# Mutating a minibinder against Gp52

Our target was Gp52: MSVITDRFEAVDESGNKYNVVVRQDVIDTSTFAEQSSELSLKEYRLSNGEPLNRVSENVFRLVRSGVEITRI

Our starting minibinder was: SVEKQERRIKRVLEIALKKGALQIDVLDYIKDFLNRHKKDLGNPKKRKKMYEFIKNLLKKNSPGFDIEALKKAFGLN

Co-folded model of the target and the binder:
Amino acid sequence: MSVITDRFEAVDESGNKYNVVVRQDVIDTSTFAEQSSELSLKEYRLSNGEPLNRVSENVFRLVRSGVEITRI
Amino acid sequence: SVEKQERRIKRVLEIALKKGALQIDVLDYIKDFLNRHKKDLGNPKKRKKMYEFIKNLLKKNSPGFDIEALKKAFGLN
């Protein structure tokens, strides 16, 4: 089950603004504790679906173009 | 102590990051996971399950990671 866990704005060096959506899956962790779950690694995408790679704490790179954007 | 064990685990992770065997988002996730389940490190059964969860995550996302070093840091034989 995939859920949106965060949304934020980011900006590139030219001042263009982007809307980022963070999604995570719910992982069944019953082997860890009875009837328990854990959130997966975060997946970052622009609101239009374009994928991002996280480069550092606040910097992301558009997979398609290589443009770096920084969380505001 | 739980604190000493947590430090050993984090040191293994930091070394792996420096070597390029671990990515920053995976490191941050594991640190957050350890914080959420810190009290469970004192329970051998739960500690082993924490290790197994992290091992599976690393096999998927960080194939060059030294799993044996992590197992030692968790105090498992």

Every structure and every change in binding here came from computation, not from measurement.

## 1. D28E, Y29F, H37R, F53E

The predicted consequence of D28E, Y29F, H37R and F53E was roughly preserved binding. Neither this candidate nor the starting design could be placed reliably on Gp52, so we had no contacts to interpret. The starting design remained the incumbent, our best so far.

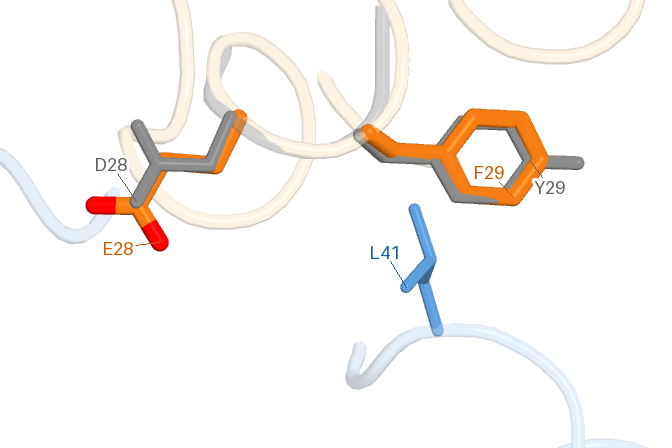
Binder mutations Y29F and D28E near target L41, with old side chains gray, new ones orange and target residues blue. These views use one predicted model apiece and draw its polar contacts as dashes; the description keeps to bonds found in a majority of the models.

## 2. D25Q, Y29L, K49R

Once D25Q, Y29L and K49R were introduced, the design became a weaker binder in the prediction. Its position on the target was still uncertain, leaving the loss unexplained, and the incumbent stayed.

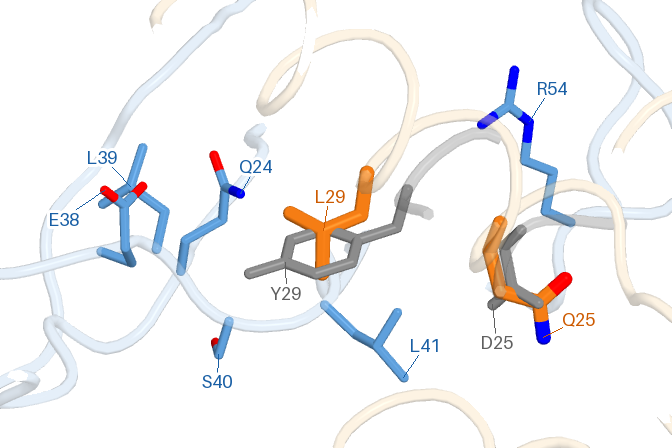
Binder mutations Y29L and D25Q, with target E38, L39, S40, L41 and R54.

## 3. L57H

The model's output for L57H was impaired binding. A polar histidine might have disturbed the packing of helix 3, but there was no dependable complex to inspect. We kept the leucine.

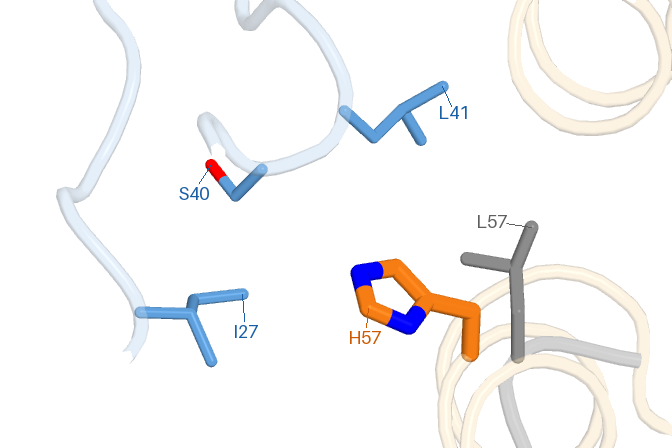
Binder mutation L57H, with target I27, S40 and L41.

## 4. H37Y

Adding H37Y was expected to make binding far tighter. Now we had a well-defined complex, in which Y37, on helix 2, lay against target E38 and hydrogen-bonded to it. Tyrosine reaches farther than histidine, and its hydroxyl plausibly suited that carboxylate. This single mutation gave us a new incumbent.

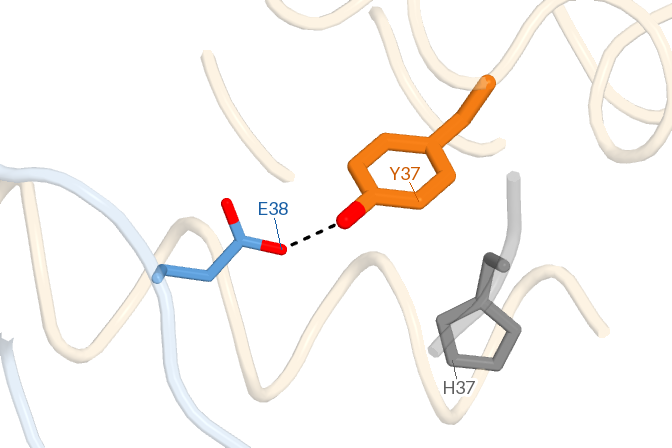
Binder mutation H37Y beside target E38.

## 5. D25W

So, the D25W candidate versus the incumbent: it was predicted to bind far more weakly. Binder D25, on helix 2, had formed a salt bridge with target R54; with tryptophan there, no clear binding mode emerged. Lost charge, added bulk or both were likely responsible, and we kept the aspartate.

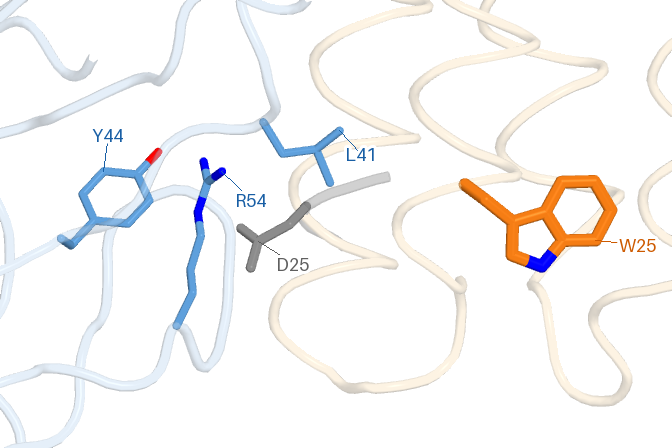
Binder mutation D25W, with target L41, Y44 and R54.

## 6. V26I, Y29F, D32E

Judged against the incumbent, V26I, Y29F and D32E conferred essentially no change in computed binding. Along helix 2, position 26 still grazed target L41. F29 kept the ring's packing against target S40 and L41 but lost the hydrogen bond to target L39's backbone, while E32 turned a faint contact with target K42 into a salt bridge.

Elsewhere, binder R8 left target E38 for T29, and binder V12 and I24 gained packing. Gains and losses may have cancelled; the incumbent stood.

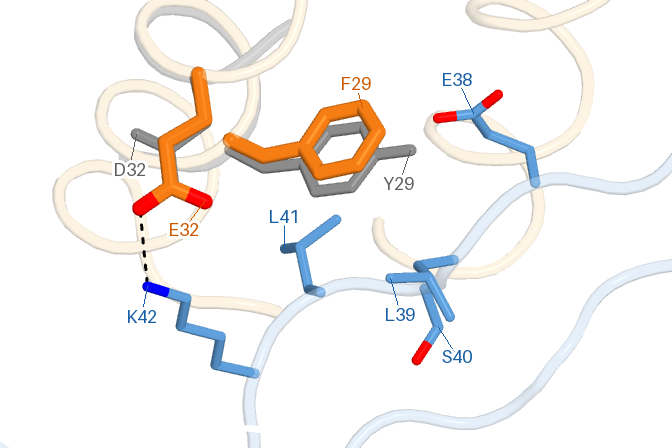
Binder mutations Y29F and D32E along target residues E38 to K42.

## 7. K4I, V26N, F33Y

The modelled consequence of K4I, V26N and F33Y was greatly weakened binding. Binder K4, on helix 1, had paired with target E34, while V26 and F33 had only brushed target L41 and E38, respectively. The candidate had no trustworthy placement, so we couldn't separate the lost charge from the added polarity. It was discarded.

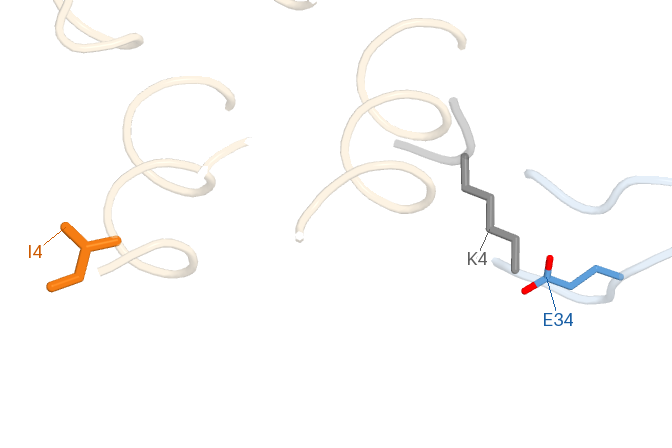
Binder mutation K4I beside target E34.

## 8. L22I, V26I, D40P

With L22I, V26I and D40P introduced, the design became a far weaker predicted binder, and its placement turned uncertain. Loop residue L22 had only grazed target R54, V26 had brushed target L41, and loop residue D40 had no lasting partner. Such thin contacts didn't explain the loss. The incumbent stayed.

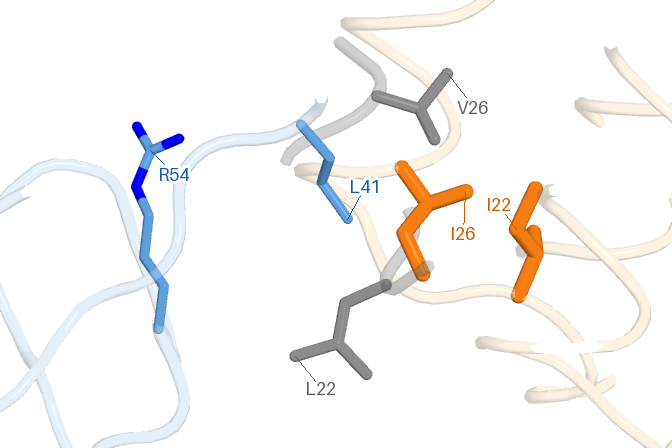
Binder mutations V26I and L22I, with target L41 and R54.

## 9. R11K, V12Q, I24Y, Y29E

For R11K, V12Q, I24Y and Y29E, the model returned severely impaired binding and no reliable complex. Consider what had been there: binder R11 against target T29, V12 against target I27 and E38, I24 against target R54 and S56, and Y29 along target L39 to L41. Polarity at 12, bulk at 24 or charge at 29 could each have spoiled that packing. We kept none.

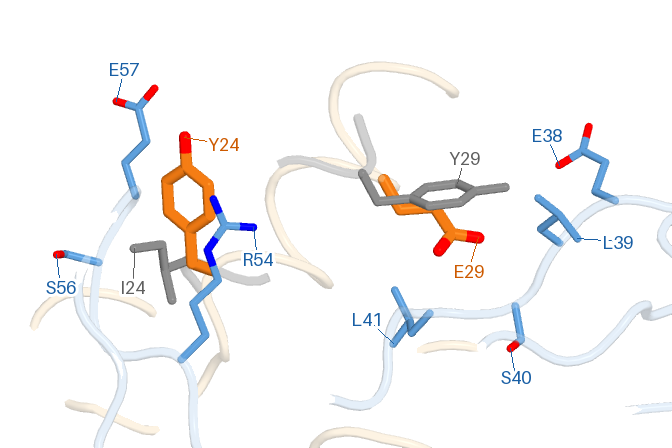
Binder mutations I24Y and Y29E, with target L39, S40, L41, R54 and S56.

## 10. K4Q, R8A, I24L

Adding K4Q, R8A and I24L was predicted to make little difference. Q4 hydrogen-bonded to target E34 in place of a salt bridge. A8 gave up the bridge to target E38 but nestled against it and target T29, while L24 still covered target R54 and S56. Binder Y37 also lost its packing against target E38. Those helix 1 bridges thus seemed replaceable in this combination, but the incumbent remained.

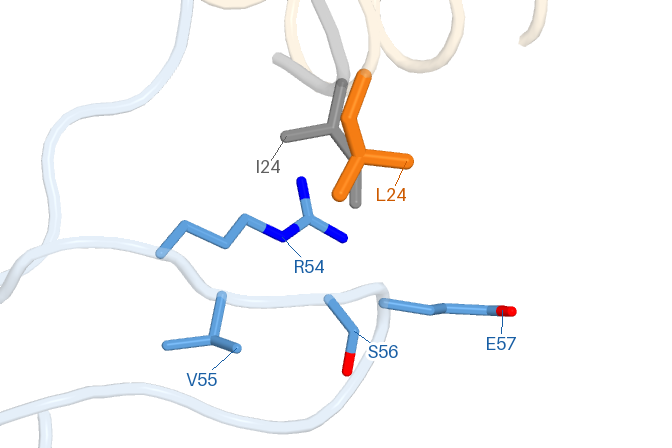
Binder mutation I24L beside target R54 to E57.

## 11. L22K, D40P, K46S, L57I

So, L22K, D40P, K46S and L57I versus the incumbent: the candidate bound more tightly in the prediction. Position 22 shifted its glancing contact from target R54 to N53, and the other three had no persistent target contact before or after. The contacts left the gain unexplained; perhaps the binder's own fold benefited. All four mutations entered the new incumbent.

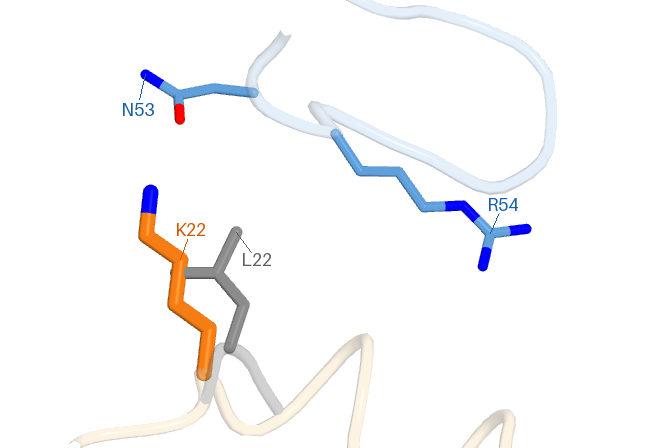
Binder mutation L22K, with target N53 and R54.

## 12. P44I

Judged against that incumbent, P44I conferred no appreciable change in predicted binding. Neither side chain at this helix 3 position engaged Gp52 consistently, which probably explained the indifference. The proline stayed.

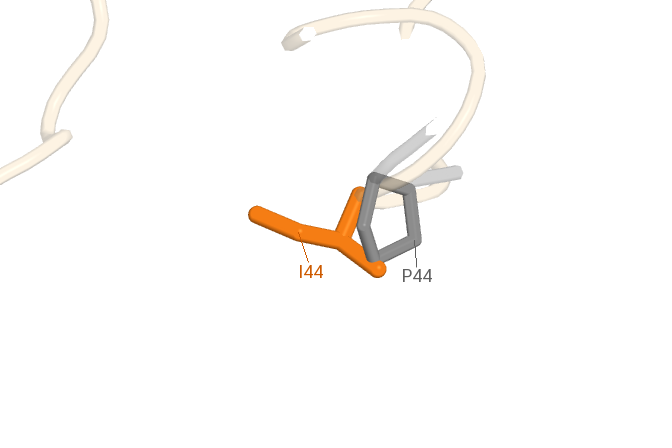
Binder mutation P44I, with no target residue near enough to draw.

## 13. V12Y, F33Y, R36L

The computed consequence of V12Y, F33Y and R36L was sharply weakened binding, with no convincing placement. Leucine could not replace binder R36's salt bridge with target E38, and tyrosine may have crowded the spot where V12 met target I27 and E38. F33 had merely skimmed target E38, though F33Y had also appeared in candidate 7. Any could have contributed, and none was kept.

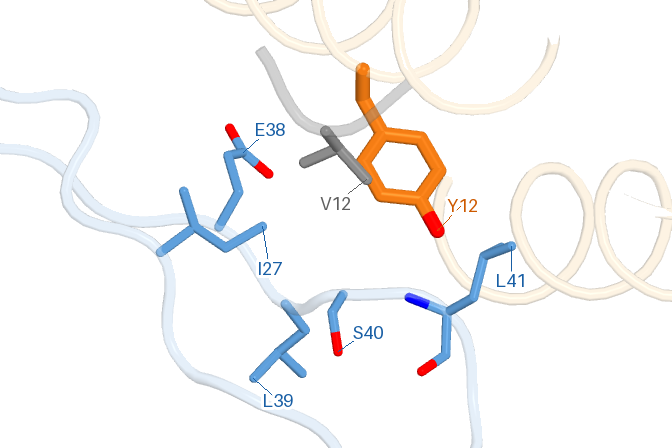
Binder mutation V12Y, with target I27 and E38 to L41.

## 14. K4N, V12I, D28E, Y29I

Once K4N, V12I, D28E and Y29I went in, the design became a much weaker binder in the model. N4 lost the salt bridge to target E34, and I29 kept its packing but lost the hydrogen bond to target L39's backbone.

Yet I12 added target S40 to its contacts, E28 bridged both target K42 and R54 and hydrogen-bonded to target Y44, and new polar contacts appeared elsewhere. The losses may have outweighed these gains, but contacts alone didn't settle it. The incumbent held.

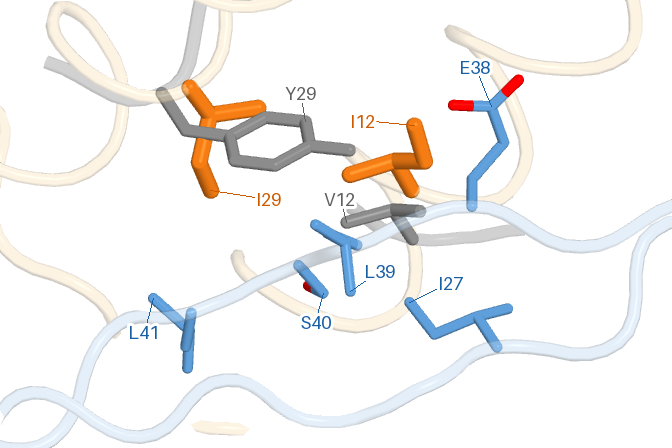
Binder mutations V12I and Y29I, with target I27 and E38 to L41.

## 15. V12I, V26I, Y29F, D32S

The model's output for V12I, V26I, Y29F and D32S was impaired binding. Both isoleucines kept the valines' contacts. F29 again lacked the hydrogen bond to target L39, and S32 lost the salt bridge that binder D32 by now made with target K42. Recall that candidate 6 had tolerated Y29F with an acid at 32, so the missing charge was a reasonable suspect. We kept the incumbent.

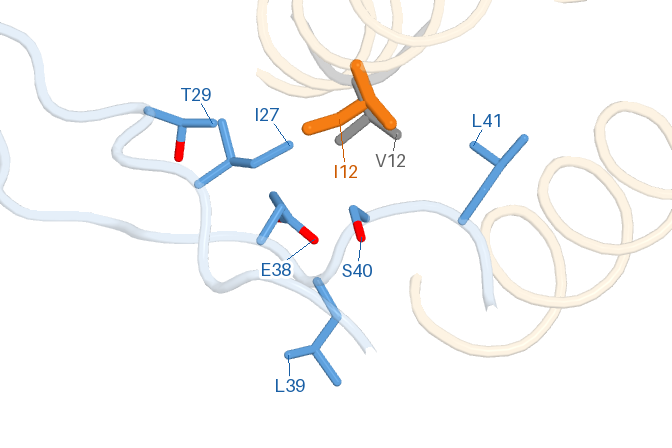
Binder mutation V12I, with target I27, T29 and E38 to L41.

## 16. Q5Y, V26T, S62M

Adding Q5Y, V26T and S62M was expected to make binding tighter. T26 brushed target L41 just as valine had, while position 5 on helix 1 and position 62 in a loop had no regular target partner either way. The contacts offered no explanation, but all three passed into the new incumbent.

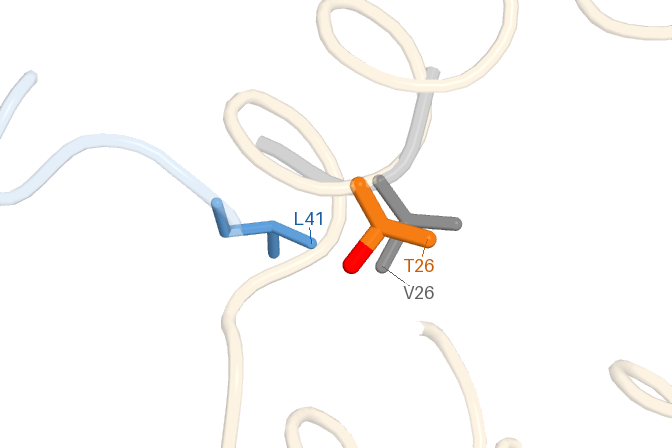
Binder mutation V26T beside target L41.

## 17. A16I, I24S, Y37F

So, A16I, I24S and Y37F versus the incumbent: predicted binding was far weaker. Position 16 still rested on target L41, but S24 lost the packing against target R54 and S56. F37, lacking the hydroxyl, lost its hydrogen bond and scarcely reached target E38. Binder D32's bridge to target K42 also vanished. New contacts from binder K19 and D25 apparently couldn't compensate, and the candidate was dropped.

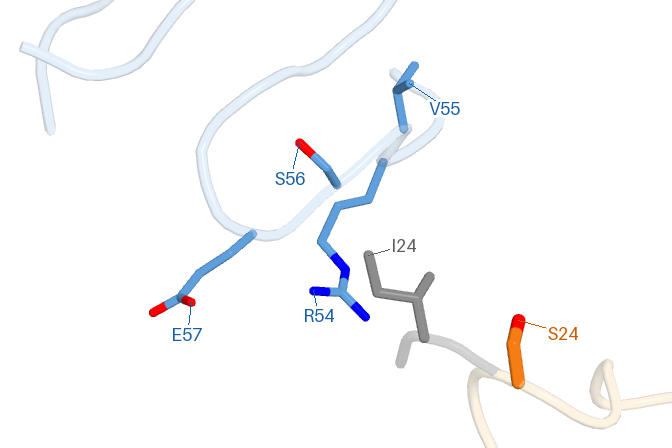
Binder mutation I24S beside target R54 to E57.

## 18. K4R, T26N, D28Y, Y37W

Judged against the incumbent, K4R, T26N, D28Y and Y37W conferred greatly diminished binding in the model. R4 firmed a light contact with target E34 into a salt bridge, and N26 still grazed target L41. Y28 traded a salt bridge with target R54 for packing against target R54, S56 and E57, plus a hydrogen bond to the last one's backbone. It may have displaced binder I24, which lost its packing there. W37, meanwhile, lost the hydrogen bond to target E38 and hardly met it. The incumbent stayed.

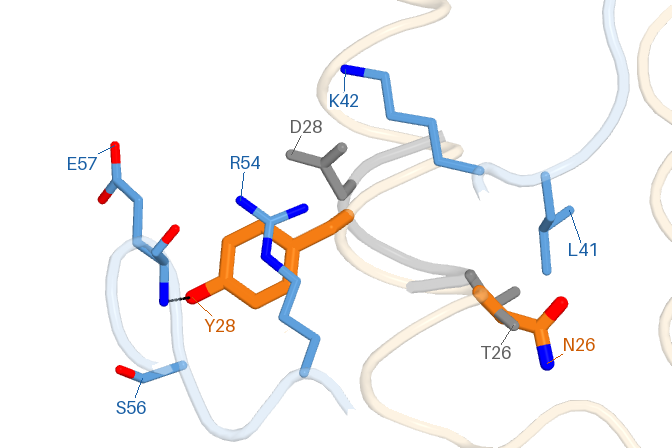
Binder mutations D28Y and T26N, with target L41, K42, R54, S56 and E57.

## What Gp52 wanted from a binder

Our best design was candidate 16, predicted to bind far better than the start. It carried H37Y, then L22K, D40P, K46S and L57I, then Q5Y, V26T and S62M.

Its sequence was: SVEKYERRIKRVLEIALKKGAKQIDTLDYIKDFLNRYKKPLGNPKSRKKMYEFIKNILKKNMPGFDIEALKKAFGLN

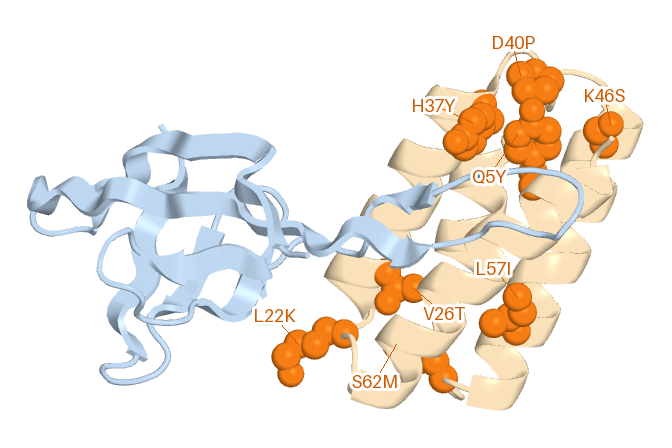
The final complex, with the target pale blue, the binder pale orange and side chains that differ from the start as orange spheres.

So what did the predictions favor? Most clearly, tyrosine at binder position 37, hydrogen-bonded to target E38: the only gain traced to a single mutation. They also favored complementary charges, with binder R8 and R36 meeting target E38, R8 also reaching target E34, and binder D28 and D32 pairing with target R54 and K42, respectively. Of these, R8 appeared replaceable.

For packing, they favored modest hydrophobic side chains: binder V12 and I15 on target I27, A16 on target L41, and isoleucine or perhaps leucine at 24 on target R54 and S56. Binder Y29 laid its ring along target L39 to L41 and hydrogen-bonded to the backbone, while binder R7 and R11 rested on target T31 and T29.

And what did they disfavor? Tryptophan at binder position 25 and, in the starting design, histidine at 57 each hurt alone. Less certainly, because the mutations came in groups, they argued against bulky or polar residues at 12 and 24, tyrosine at 33, losing the ring at 29, removing the charges at 28, 32 or 36, and replacing Y37, even with another aromatic.